The target is a DUF3303 domain-containing protein from Desulfobacterales bacterium SG8_35_2, or possibly one domain of it. The binder is a 78-residue minibinder.

Target sequence: MLFLCYWELNENMPSIQHMGVAKMLTEAGLFPPPGVEMIRFDKTPSNWGVTVFKADSVEAATSLIGMWRVAAPGFFKKVKMSPAMPVKESAALGAKLYKSIKEAEAQMKQKEAAPAK

Starting binder: SLRAEANERFATLLRVIQALVVAAGADEGPPTERQKRTVQRKLRGLRRAFRKRGYPEDMVSPETMRSFRRLQRRFRPS

This is the structural model for those sequences.
């Protein structure tokens, strides 16, 4: 299952501390957690970033972010994470749903035109 | 102090591992063999990372070490 995660680092935490936490989790082999495949892990110069990943469960996805919060309370200023689908797949699903609605509408019109039996 | 910093680092990594165990549901009954291997690997990684930093394990408080050994025993391979 694909996830998108937007995160902002807490500016009240010095950058050296952010780096120290990252090094600690990585050197201990804890990041990424089991059941997570990292696709993107990008930080901007403005202390925010995005993580794009696949996870086997919501628990695995939650652990990806949660371990930073456990290691350093207040590490993040903001986190927004959600399951997601590629835009192409979303468009295909929308087309399929639209077709189903149109078929249901046609059936209702056919039912309204038919004599009672 | 160096001892306090060393203990805090070890305790922090242990808390992360404990949180991962809870998140995986591995605390909800007897662990599976896969769960045992996964947790043991994480505990070994914690000790390796701690030693790599040059911290002797005697800097870890008895209380923290007891928690580590309890988790180690619970996930001991068959």
């Amino acid at each position: 299952m694909l996830f998108l995660c937007y995160w902002e680092l807490n500016e009240n935490m010095p950058s050296i501390q952010h780096m120290g936490v990252a090094k600690m989790l990585t050197e201990a082999g804890l990041f990424p957690p089991p059941g997570v495949e990292m696709i993107r892990f990008d930080k901007t110069p403005s202390n925010w970033g995005v993580t794009v990943f696949k996870a086997d469960s919501v628990e695995a996805a939650t652990s990806l972010i949660g371990m930073w919060r456990v290691a350093a309370p207040g590490f993040f200023k903001k986190v927004k994470m959600s399951p997601a689908m590629p835009v192409k797949e979303s468009a295909a699903l929308g087309a399929k749903l639209y077709k189903s609605i149109k078929e249901a509408e046609a059936q209702m019109k056919q039912k309204e035109a038919a004599p009672a039996k | 102090s160096l001892r306090a910093e060393a203990n805090e680092r070890f305790a922090t990594l242990l808390r992360v591992i404990q949180a991962l165990v809870v998140a995986a549901g591995a605390d909800e009954g007897p662990p599976t063999e896969r769960q045992k291997r996964t947790v043991q690997r994480k505990l070994r990684g914690l000790r390796r990372a701690f030693r790599k930093r040059g911290y002797p394990e005697d800097m870890v408080s008895p209380e923290t070490m007891r928690s580590f050994r309890r988790l180690q025993r619970r996930f001991r391979p068959s």

The target's site is largely nonpolar. Its helices supply M24, L25, A28, M67, V70 and A71, along with polar K23, E27, E59 and S63, and its loops add L30, P33 and P34. The starting binder meets it with R9, T12, L13, V16 and I17 from helix 1, and K42, A49 and R53 from helix 2.

Every structure and every effect on binding here is computed, not measured. Each variant is made by mutating the current lead, the best design so far, and is compared with it.

What happens when the starting binder takes L13F and A23S, both in helix 1?

Result: The predicted effect is negative, and the variant is dropped. Binder L13 sits against target M24 and A28, while binder A23 only grazes target E59 and S63. The variant cannot be placed on the target with confidence. A rigid ring may fit poorly in the leucine's space, but the serine could share the blame.

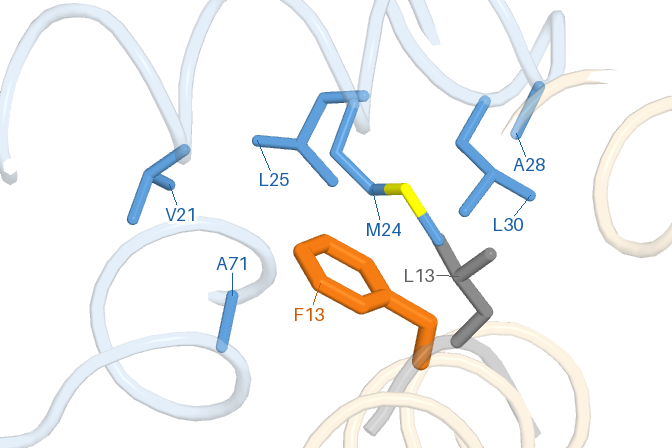
L13F beside target M24, L25, A28 and L30, with the old side chain in gray, the new one in orange and target residues in blue. Each close-up shows one of several predicted models, with close polar atoms joined by dashes; the text follows the consensus of the predictions, so the two can differ.

How does the binder respond to E8Q in helix 1 together with Y55F in a loop?

Result: Predicted affinity stays about level, so the starting design remains the current lead. Neither position makes lasting contact with the target before or after, which probably explains why removing a charge and a hydroxyl matters so little.

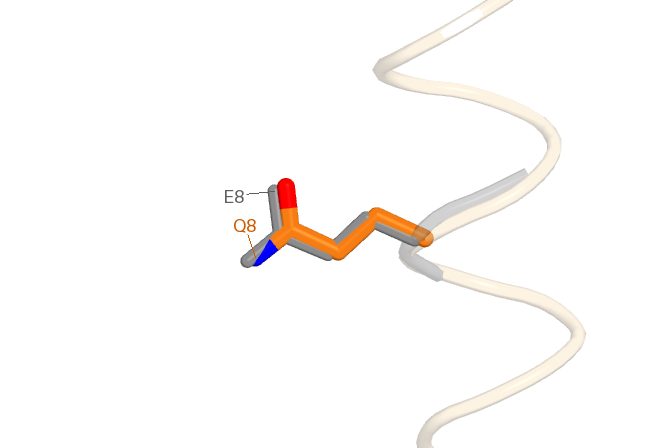
E8Q, with no target residue near enough to draw.

What about R9Y in helix 1, paired with M59Q in a loop?

Result: Predicted affinity rises sharply, and this variant becomes the current lead. Binder R9 lies against target M24. Tyrosine keeps that contact and adds a hydrogen bond to target E27, plausibly because it offers both a flat face for the methionine and a hydroxyl for the carboxylate.

Elsewhere, binder L13 reaches target L25 and binder A19 reaches target V70. Binder R53 is no longer close to the like charge of target K23, though binder K42 loses touch with target P34. Binder position 59 stays clear of the target, so Y9 is the likelier cause of the gain, but it is not tested alone.

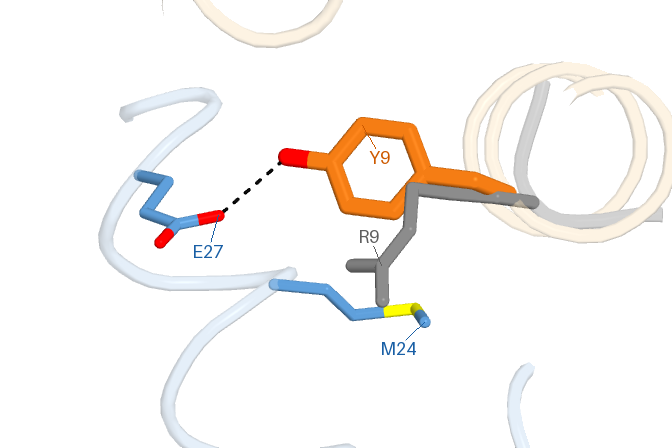
R9Y with target M24 and E27.

Does A24N, in helix 1, make a difference?

Result: The modelled interaction is essentially unchanged, and the mutation is not kept. Neither alanine nor asparagine settles against the target here, so the added amide appears to have no partner across the interface.

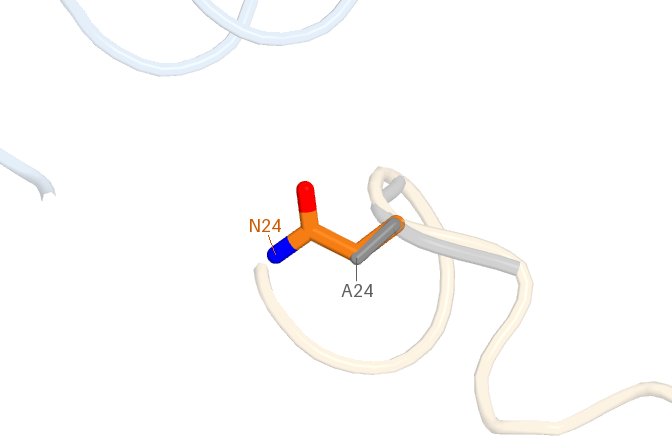
A24N, with no target residue within drawing range.

What does K42F do in helix 2?

Result: It is predicted to stabilize the complex, and the variant becomes the current lead. Binder K42 touches target L30, whereas phenylalanine covers both L30 and P34. This single mutation suggests that the target's leucine and proline make a better seat for a hydrophobic side chain than for one with a charged tip.

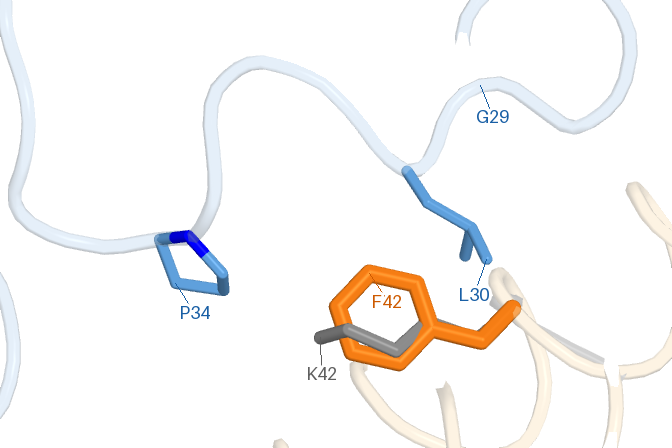
K42F with target G29, L30 and P34.

How does V16T in helix 1 fare alongside R53E in helix 2?

Result: Predicted affinity falls steeply, and both mutations are discarded. In the current lead, binder V16 nestles among target L25, L30, M67, V70 and A71, and binder R53 forms a salt bridge with target E27. No reliable binding pose emerges for the variant. Threonine would put a hydroxyl into an oily pocket, and glutamate would turn an attraction into a repulsion. Either could account for the loss.

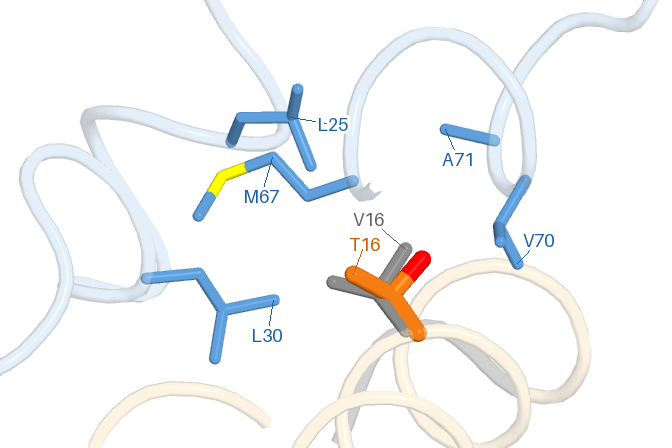
V16T with target L25, L30, M67, V70 and A71.

What follows from making I17E and A19L together in helix 1?

Result: The predicted effect is strongly negative, and the current lead stands. Binder I17 rests on target L30 and binder A19 on target V70, but the variant's position on the target is uncertain. A carboxylate is a poor partner for leucine, and a larger residue at 19 may crowd the target's helix. The pair does not reveal which matters more.

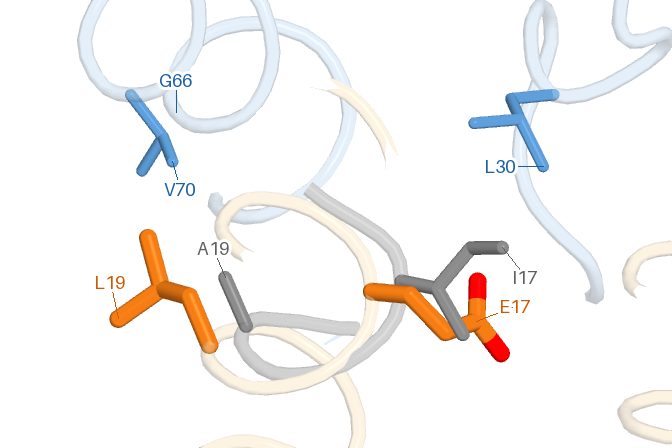
A19L and I17E laid onto the earlier design's pose, near target L30, G66 and V70.

What if the loop mutation A26S is combined with F42M in helix 2?

Result: The modelled interaction gets stronger, and both mutations pass into the new current lead. Binder M42 covers target L30 and P34 just as the phenylalanine does, and binder L20 now meets target P33. Binder position 26 has no persistent target contact in either form. Flexible methionine may let the surfaces settle together more closely, although a contribution from the serine cannot be excluded.

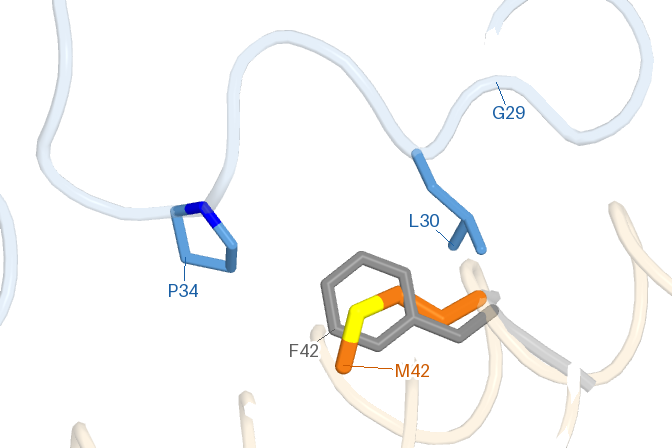
F42M with target G29, L30 and P34.

What is the effect of L13N alone, in helix 1?

Result: It is predicted to destabilize the complex severely, and it is not kept. Binder L13 fits against target M24, L25 and A28, and with asparagine there is no longer a dependable pose. The two side chains are similar in size, so the likely problem is a polar amide among nonpolar neighbours that offer it few hydrogen bonds.

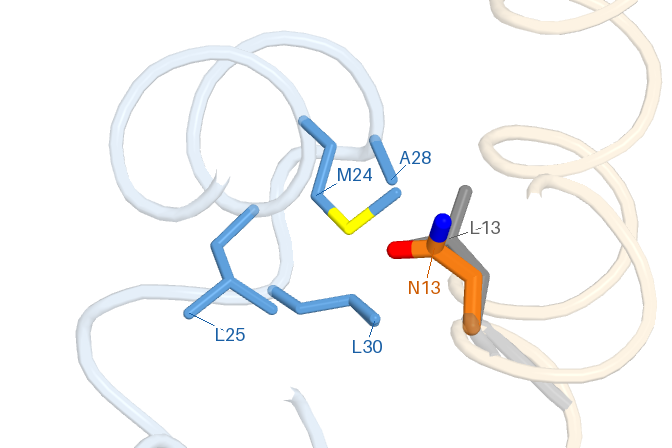
L13N laid onto the earlier design's pose, with target M24, L25, A28 and L30.

How do L13W in helix 1 and A49V in helix 2 work together?

Result: Predicted affinity falls a long way, leaving the current lead in place. Binder L13 and A49 both touch target A28, with L13 also on target M24 and L25, and A49 on target E27. The variant has no well-defined placement. Both mutations add bulk around the same part of the target, so crowding is a reasonable guess, though neither is isolated.

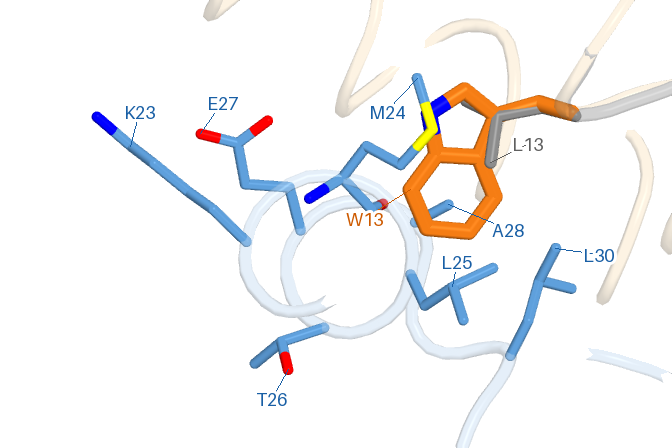
L13W laid onto the earlier design's pose, with target K23 through A28 and L30.

What comes of A49R and R53Y, a turn apart in helix 2?

Result: The modelled interaction gets much weaker, and the variant is set aside. Binder R49 keeps the alanine's contacts with target E27 and A28 and forms a salt bridge to E27. Binder Y53, however, gives up the arginine's bridge to that glutamate and finds no stable contact.

In helix 1, binder L20 gains target M67, but Y9 loses its hydrogen bond to target E27, L13 loses target L25 and A19 loses target V70. Moving the salt bridge seems to come at the cost of the neighbouring helix's fit.

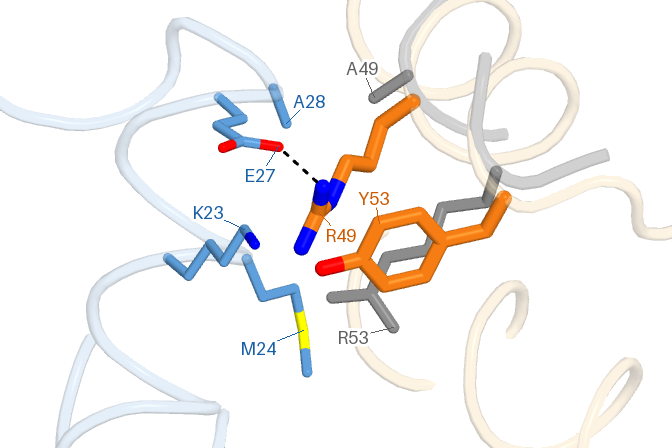
A49R and R53Y with target K23, M24, E27 and A28.

What happens when two helix 1 leucines change, in L13M and L20M?

Result: A large negative effect is predicted, so both leucines stay. Binder M13 holds on to target M24 and L25 but trades A28 for L30. Binder M20 keeps target P33 and adds M67. Meanwhile, the hydrogen bond from binder Y9 to target E27 disappears. Both replacements are hydrophobic, which suggests that shape matters too, though the contacts do not fully explain so large a loss.

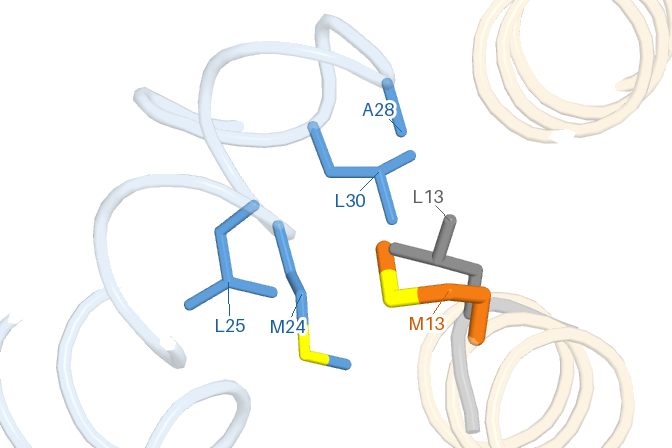
L13M with target M24, L25, A28 and L30.

And L20A by itself, in helix 1?

Result: Predicted affinity falls, and the mutation is dropped. Binder L20 reaches target P33, whereas alanine merely brushes target S63. A methyl group is probably too short to cover the proline.

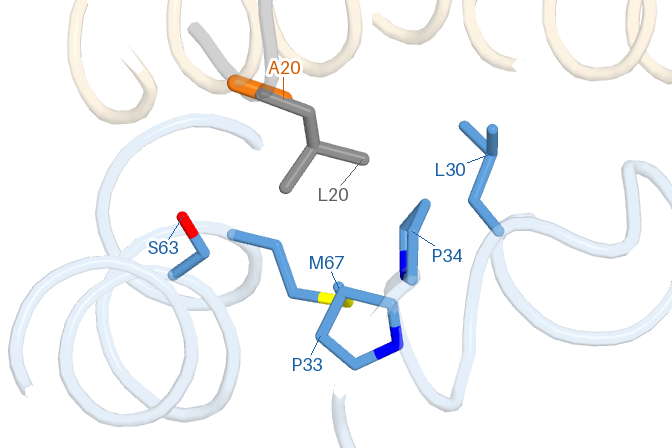
L20A with target L30, P33, P34, S63 and M67.

How does the complex take L20V in helix 1 with M42I in helix 2?

Result: The pair is predicted to destabilize the complex greatly, and the current lead is retained. Binder V20 leaves target P33 for S63 and M67, making a backbone hydrogen bond with S63. Binder I42 only skims target L30 and P34, which methionine covers, and binder L13 loses target L25. Both new side chains branch close to the backbone and may lack the reach to cover the target's loop. The new hydrogen bond apparently does not compensate.

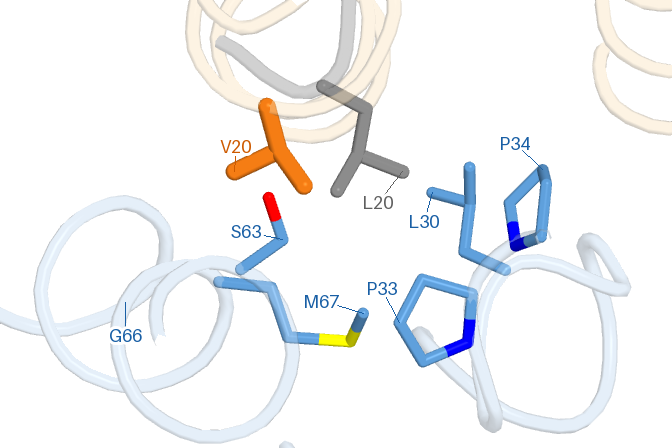
L20V with target L30, P33, P34, S63 and M67.

What does L46Y bring to helix 2?

Result: The modelled interaction becomes far weaker, and the leucine is kept. Either side chain makes only glancing contact with target A28, yet in the variant binder L13 loses target L25. Direct contacts say little about why. The tyrosine may disturb how the binder's own helices pack together.

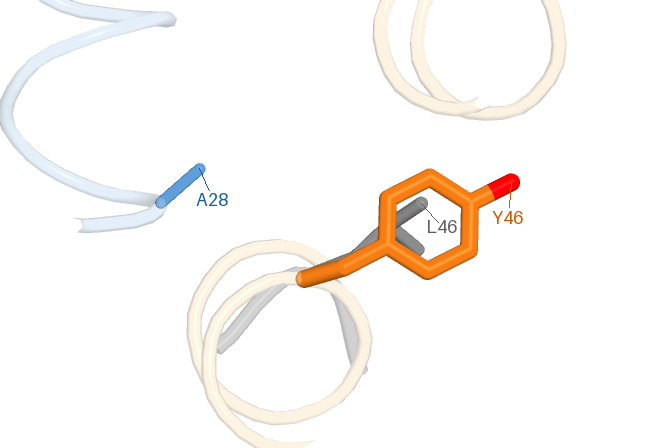
L46Y beside target A28.

How does G45A, in helix 2, affect the complex?

Result: The predicted effect is negative, and the glycine stays. Binder G45 lightly touches target E27 and A28. Alanine keeps only the faint contact with A28, and binder L13 again loses target L25. Although alanine usually favors a helix, even a methyl group may hinder close approach here.

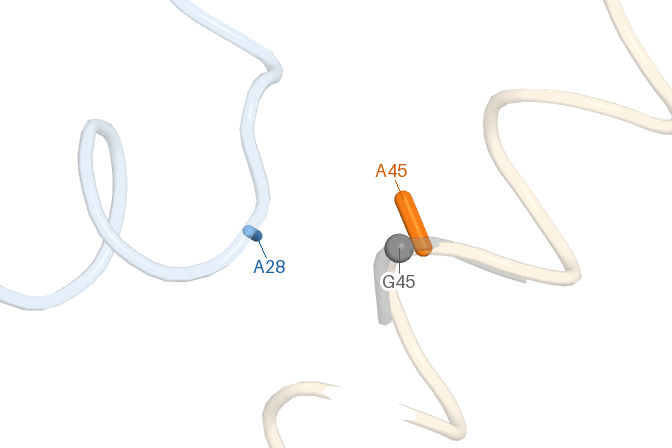
G45A beside target A28.

The best design overall is the variant that introduces A26S and F42M. Relative to the start it carries R9Y, A26S, K42M and M59Q. Its predicted affinity is far higher, and its interface is modelled with confidence.

Final binder: SLRAEANEYFATLLRVIQALVVAAGSDEGPPTERQKRTVQRMLRGLRRAFRKRGYPEDQVSPETMRSFRRLQRRFRPS

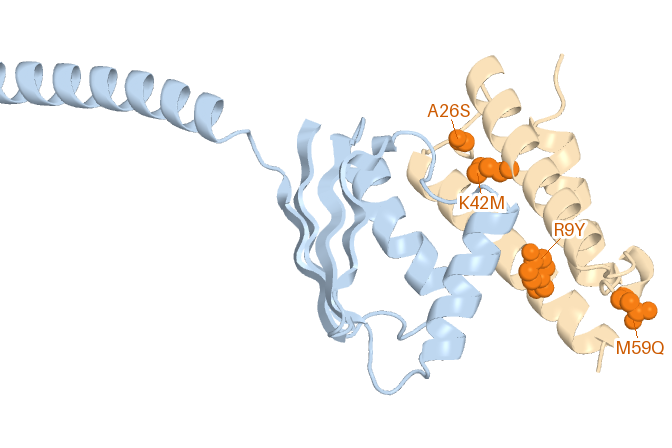
The whole final complex, with the target in pale blue, the binder in pale orange and the side chains that differ from the start as orange spheres.

For this target, the predictions favor a closely fitted hydrophobic face on binder helix 1. Leucine at 13 meets target M24, L25 and A28, and valine at 16 sits among target L25, L30, M67 and A71. Binder T12 rests on target M24 and A71, I17 on target L30 and A19 on target V70. The target's loop is best served by hydrophobic side chains with enough reach: leucine at binder 20 for target P33, and methionine, or else phenylalanine, at 42 for target L30 and P34. Binder T38 also touches that last proline.

At the polar edge, the favored arrangement gives target E27 a hydrogen bond from binder Y9 and a salt bridge from binder R53, with small G45 and A49 nearby. The predictions argue against a polar residue at 13, alanine at 20, a side chain at 45 and tyrosine at 46. On evidence from paired mutations only, they also discourage extra bulk at 13, 19 or 49, polarity at 16 or 17, early branching at 20 or 42, and replacing R53. The mutations tried at binder 8, 24 and 55, away from the interface, make little predicted difference.